# Side-chain replacements in a minibinder for 3-hydroxyacyl-ACP dehydratase

Target, a bacterial 3-hydroxyacyl-ACP dehydratase: MDIEKLIPHRDRMKLIDEVLDINADKVTTSARVSDKWPLYQEGFVDPIVLIEIVAQTAAAHIRWKKGVDKGGGGGWLVGIKSADFFLDRIPLYTELITSVIPLSSAENYNVIEGTVMAGKDILGRVRIQVFRSEY

Starting 65-residue binder: DEFRVKFPAALFGEAALKVLEKHGFTPEGPNLVKDFSDKEEFRKVYAELLEAMAEEAERRRKERQ

The site centred on a target strand running from Trp76 to Ile80. The binder's first strand paired with it, while the binder's second helix reached from target Trp76 past Glu52 and Ile48 to the loop bearing Leu39 and Asp46. All structures and binding effects here were computed, not measured, and may be mistaken. Each mutant was built from and compared with the template, the best design up to that point.

## Mutant 1

With methionine in place of the binder's Ala54, predicted affinity was much lower. Ala54, on the second helix, had rested against target Leu39, and the mutant could not be docked reliably. The longer side chain probably lacked room.

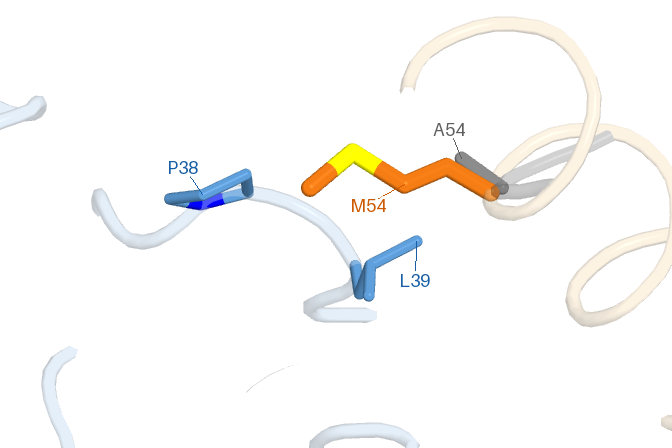
Methionine in place of Ala54, laid onto the template's pose near target Pro38 and Leu39, with the old side chain gray, the new orange and target residues blue. In every panel, a dashed line is a polar contact in that particular model; the discussion ignores those that don't recur across predictions.

## Mutant 2

The prediction for tyrosine in place of the binder's Phe42 was, in a word, better. The ring, on the second helix, still lay against target Trp76 but now also met Leu77, whose backbone formed a hydrogen bond with the added hydroxyl. Binder Tyr46 reached Leu77 too. The hydroxyl plausibly anchored the helix to the target strand, and this mutant became the template.

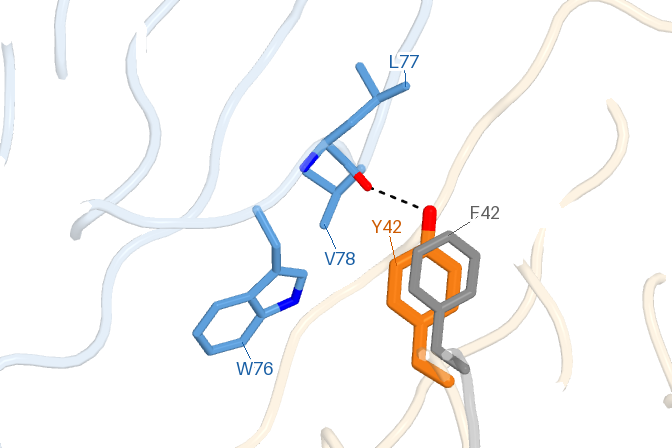
Tyrosine in place of Phe42, with target Trp76, Leu77 and Val78.

## Mutant 3

Methionine in place of Phe3 left a far weaker predicted binder. From the first strand, Phe3 had nestled among target Trp76, Val78 and Phe131; with methionine, no dependable complex emerged. A flat, rigid ring may suit this largely aromatic patch better than a flexible chain.

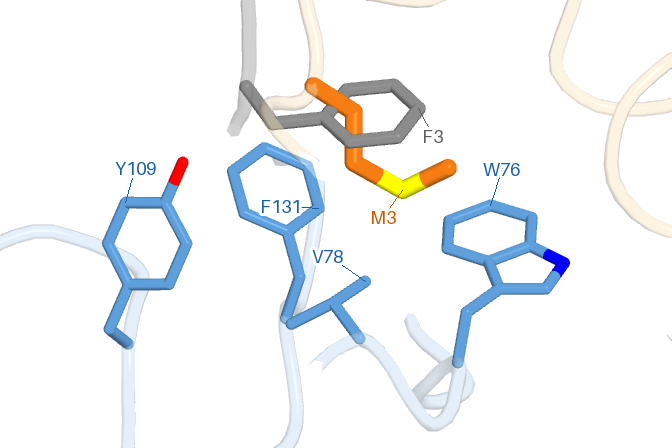
Methionine in place of Phe3, with target Trp76, Val78 and Phe131.

## Mutant 4

With leucine in place of the binder's Tyr46, modelled affinity fell sharply. This helix tyrosine had hydrogen-bonded to target Glu52 and leaned on Leu77. Leucine is shorter and has no hydroxyl, which may explain why the binder's placement became uncertain.

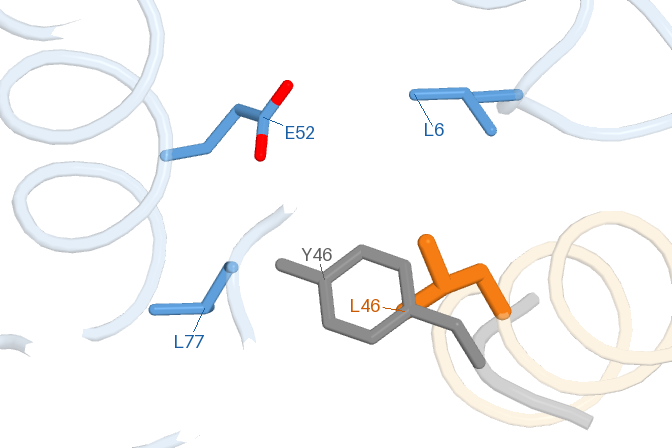
Leucine in place of Tyr46, with target Glu52 and Leu77.

## Mutant 5

Tyrosine in place of the binder's Phe7 was, in a word, worse for predicted binding. This first-strand ring had covered target Gly79 and Ile80, whereas tyrosine kept only Ile80. The hydroxyl found no partner and may have displaced the ring.

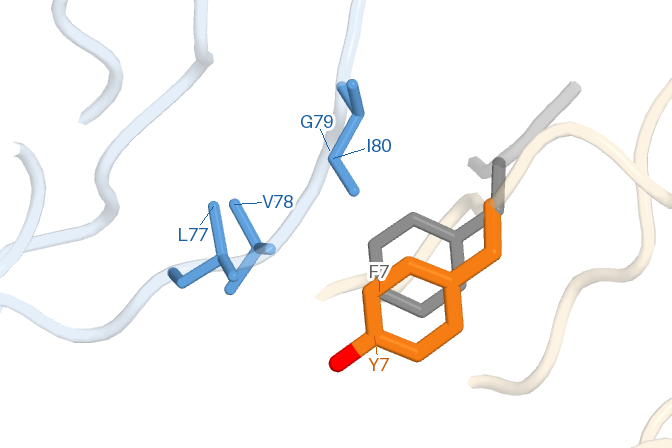
Tyrosine in place of Phe7, with target Gly79 and Ile80.

## Mutant 6

Isoleucine in place of Phe7 made a much weaker predicted binder, with no trustworthy position on the target. Glycine has no side chain, so target Gly79 leaves a flat surface for a ring to cover. Branched isoleucine presumably fitted it poorly, and the tyrosine result suggested that even the ring needed to be unsubstituted.

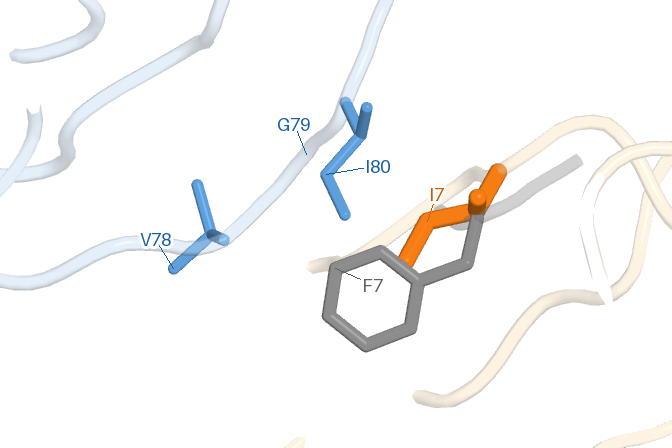
Isoleucine in place of Phe7, laid onto the template's pose beside target Gly79 and Ile80.

## Mutant 7

With leucines in place of the binder's Phe3 and Tyr46, computed affinity was far lower. Both rings were gone, one from target Trp76, Val78 and Phe131, the other from Glu52 and Leu77, and docking was unreliable. Leu46 alone had already caused a large loss, so the effect of Leu3 could not be judged.

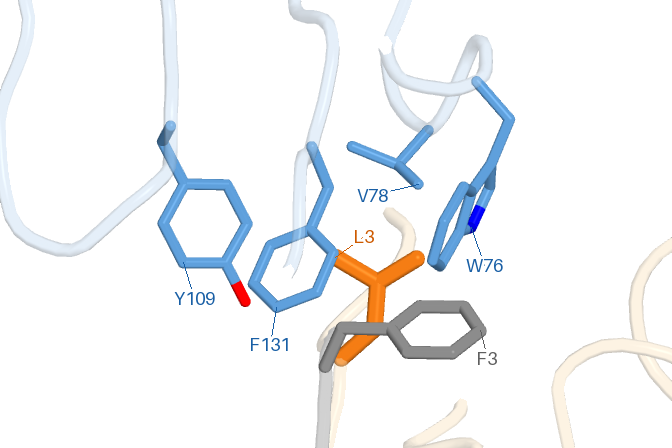
Leucine in place of Phe3, laid onto the template's pose near target Trp76, Val78 and Phe131.

## Mutant 8

The forecast for phenylalanine in place of the binder's Arg4, with valine in place of Ala54, was much worse. Arg4, in the first strand, had made a backbone hydrogen bond to target Tyr109, and Ala54 had adjoined Leu39. No credible complex remained. Crowding at position 54 would agree with mutant 1, but either replacement could have been responsible.

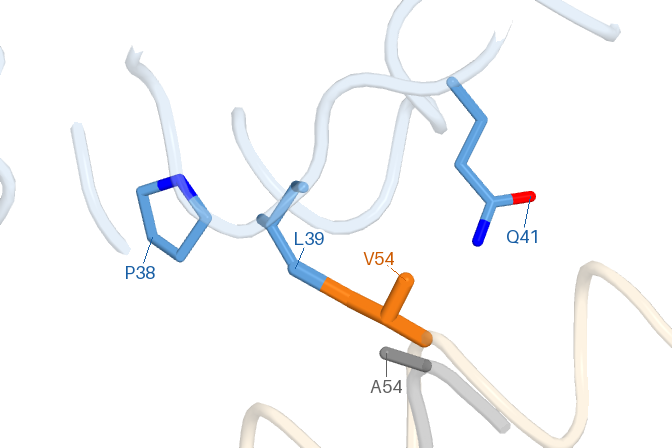
Valine in place of Ala54, with target Pro38, Leu39 and Gln41.

## Mutant 9

Tryptophan in place of Leu50 gave a stronger predicted binder. The leucine, on the second helix, had only grazed target Leu39, whereas the broad indole ring reached Pro38, Leu39, Val49 and Glu52. It apparently filled a mostly nonpolar space that leucine had left open. This mutant became the template.

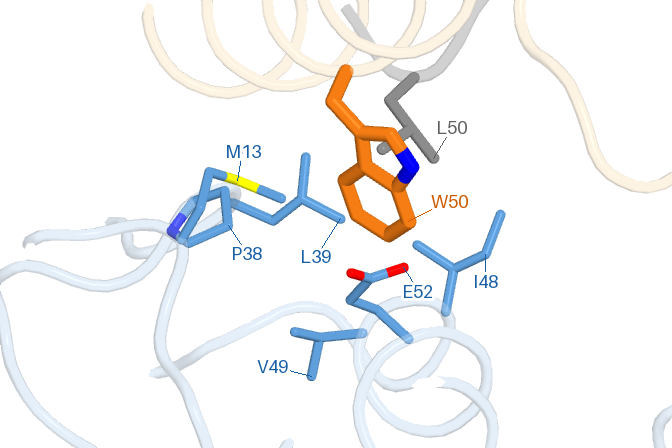
Tryptophan in place of Leu50, with target Pro38, Leu39, Val49 and Glu52.

## Mutant 10

With arginine in place of the binder's Lys6, predicted affinity was about the same. Both residues paired with target Val78 and Ile80 through backbone hydrogen bonds, which an exchange of long, positive side chains would not be expected to disturb. The template kept lysine.

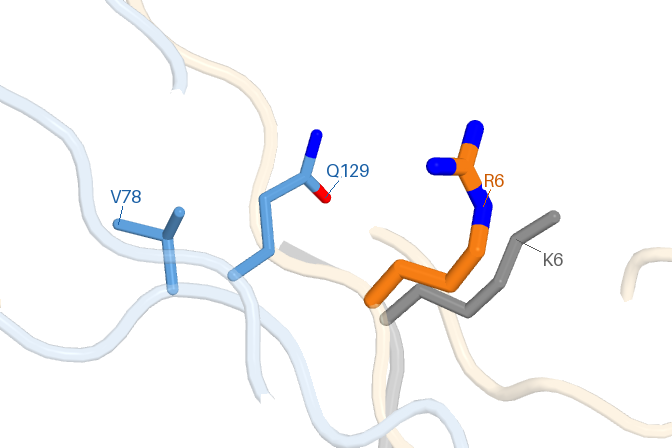
Arginine in place of Lys6, with target Val78 and Gln129.

## Mutant 11

Threonine in place of the binder's Glu2, with isoleucine in place of Lys39, was, in a word, neutral in the prediction. Near the chain's start, Glu2 had brushed target Tyr109 and Phe131; threonine brushed only Tyr109. On the helix, isoleucine met target Trp76 as lysine had. Binder Phe3 and Tyr42 lost Trp76, while Arg43 gained it and Phe7 gained Val78. These shifts seemed to cancel, and neither replacement was kept.

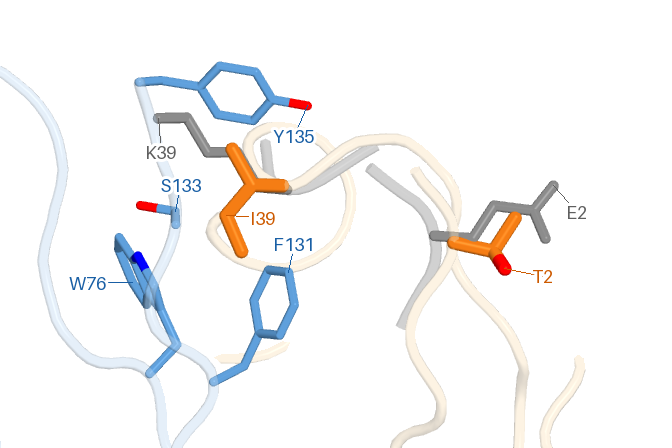
Isoleucine in place of Lys39 and threonine in place of Glu2, with target Trp76 and Phe131.

## Mutant 12

Arginine in place of Lys6, with valine in place of Glu48, produced a far stronger predicted binder. Arg6 kept the strand pairing, and the binder's helix position 48 had no lasting target contact before or after. Elsewhere, binder Leu11 gained target Ile48, and binder Phe36 gained Trp76 and Val78. Phe3 lost those last two partners, and Arg4 lost its bond to Tyr109.

Arg6 alone had been neutral, which pointed to Val48 or the combination. Valine may have acted indirectly by altering the binder's own packing, though the contacts did not establish this. Both replacements entered the template.

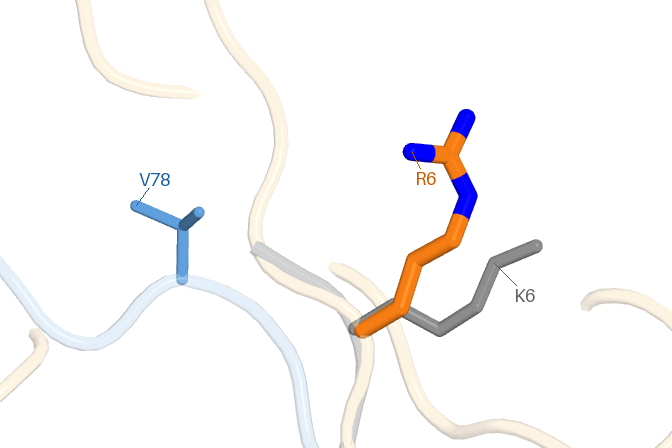
Arginine in place of Lys6, beside target Val78.

## Mutant 13

With methionine in place of the binder's Ala54, now on this template, modelled affinity dropped steeply. Methionine pressed against target Leu39, which alanine now only skimmed, but the binder shifted. Its Tyr46 gained target Arg12, while its Leu11 lost Ile48 and Ile51 and its Trp50 lost Met13. The added bulk seemed to pry other parts of the interface apart.

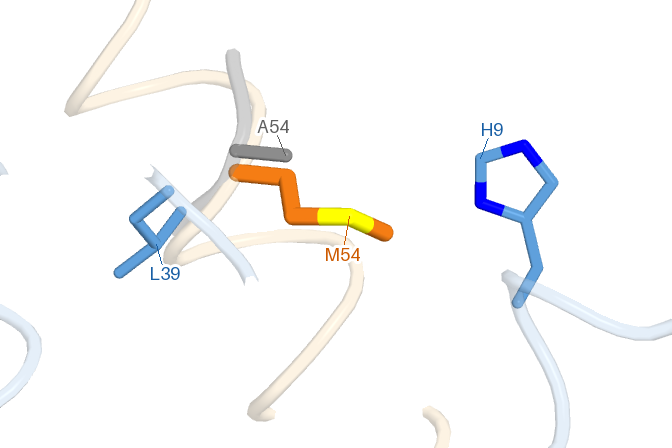
Methionine in place of Ala54, with target His9 and Leu39.

## Mutant 14

Aspartate in place of the binder's Lys39, with glutamine in place of Glu58, was predicted to be much worse. Lys39 had lain against target Trp76; the short aspartate only brushed Ser133. Further along the helix, Gln58 lacked the hydrogen bond from Glu58 to target Gln41. Binder Arg60 gained target Ile48, but Leu11 lost Ile48 and Ile51, and Phe36 lost Trp76. Aspartate offers little nonpolar surface to a tryptophan, although the replacements' effects could not be separated.

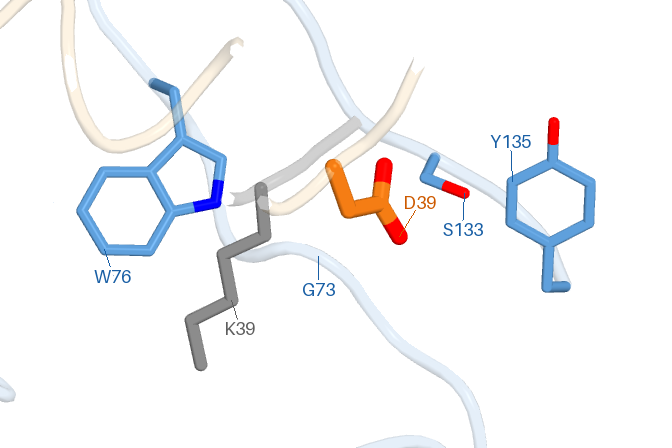
Aspartate in place of Lys39, with target Trp76 and Ser133.

## Mutant 15

Proline in place of Leu11, with phenylalanine in place of Tyr42, left a far weaker predicted binder that could not be placed with confidence. The binder's loop residue Leu11 had touched target Ile48 and Ile51, and Tyr42 had engaged Trp76 and Leu77. Proline shortens the side chain and constrains the backbone, while phenylalanine removes a hydroxyl; either might have mattered.

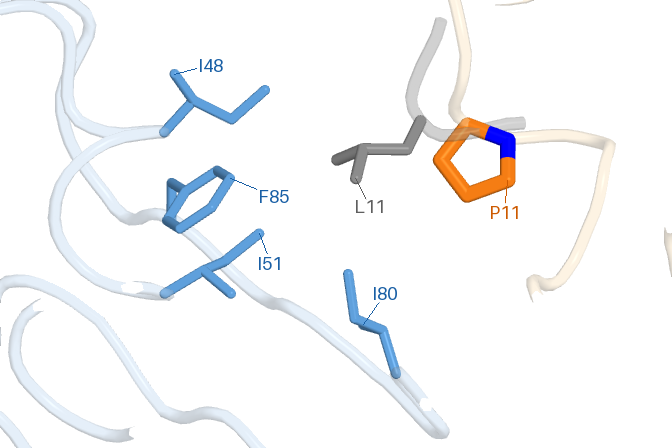
Proline in place of Leu11, laid onto the template's pose near target Ile48 and Ile51.

## Mutant 16

With only phenylalanine in place of the binder's Tyr42, predicted affinity was much lower, and no reliable complex formed. This reversal of mutant 2 supported the importance of the hydrogen bond to the backbone of target Leu77. It could also account for mutant 15, leaving proline's effect unknown.

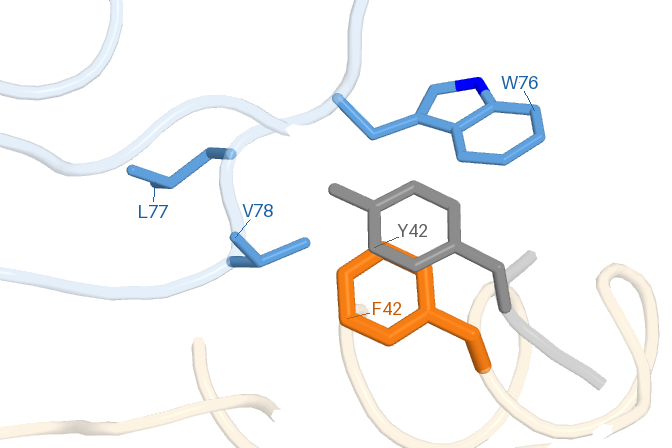
Phenylalanine in place of Tyr42, with target Trp76 and Leu77.

## Mutant 17

The computed verdict on methionine in place of the binder's Pro8 was much worse. This first-strand position kept target Ile80 and added Ser82, and binder Phe3 regained Val78, but binder Phe36 lost Trp76 and Val78. Proline's rigidity may have helped hold the binder's strands in position.

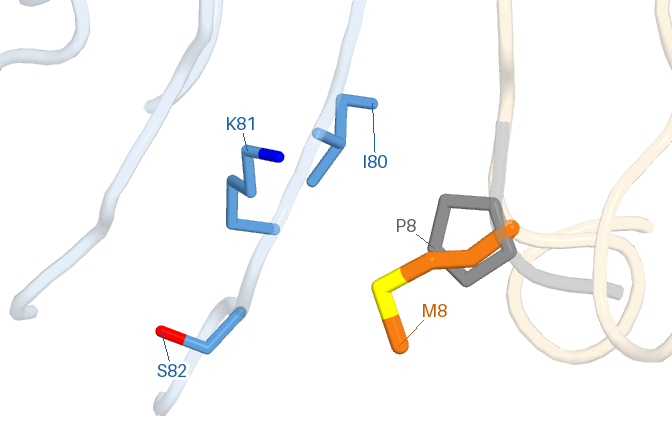
Methionine in place of Pro8, with target Ile80 and Ser82.

## What the target favored

Mutant 12 was the best design. It carried Arg6, Tyr42, Val48 and Trp50, and its predicted binding far exceeded that of the starting binder, with a confidently modelled interface.

Final sequence: DEFRVRFPAALFGEAALKVLEKHGFTPEGPNLVKDFSDKEEYRKVYAVLWEAMAEEAERRRKERQ

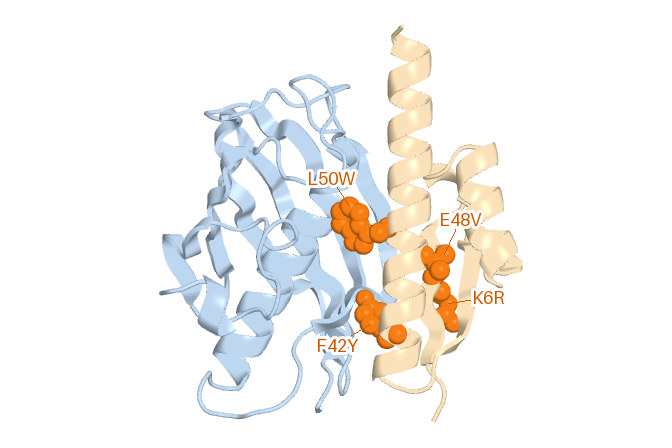
The final complex, with the target pale blue, the binder pale orange and the replaced side chains as orange spheres.

Along the target strand, the predictions favored backbone pairing from binder position 6 to Val78 and Ile80, flanked by Phe3 against target Phe131, Phe7 over Gly79 and rigid Pro8 against Ile80. Binder Leu11 and Phe36 added nonpolar contacts, as did the helix's Met53.

On that helix, they favored tyrosines at 42 and 46, hydrogen-bonded to the target's Leu77 backbone and Glu52, a large ring at 50 beside target Pro38 and Leu39, and a small residue at 54. Valine at 48 was favored alongside Arg6, despite making no steady target contact. Binder Glu58 and Arg60 supplied polar links to target Gln41 and Asp46, though neither was tested alone.

The changes to avoid, by these predictions, were exchanging interface rings for nonaromatic chains, removing the hydroxyl at 42, adding one at 7, putting methionine at 8 and enlarging position 54. Extra bulk helped where space appeared to be open, as at 50, but a new contact did not pay when it cost established ones elsewhere.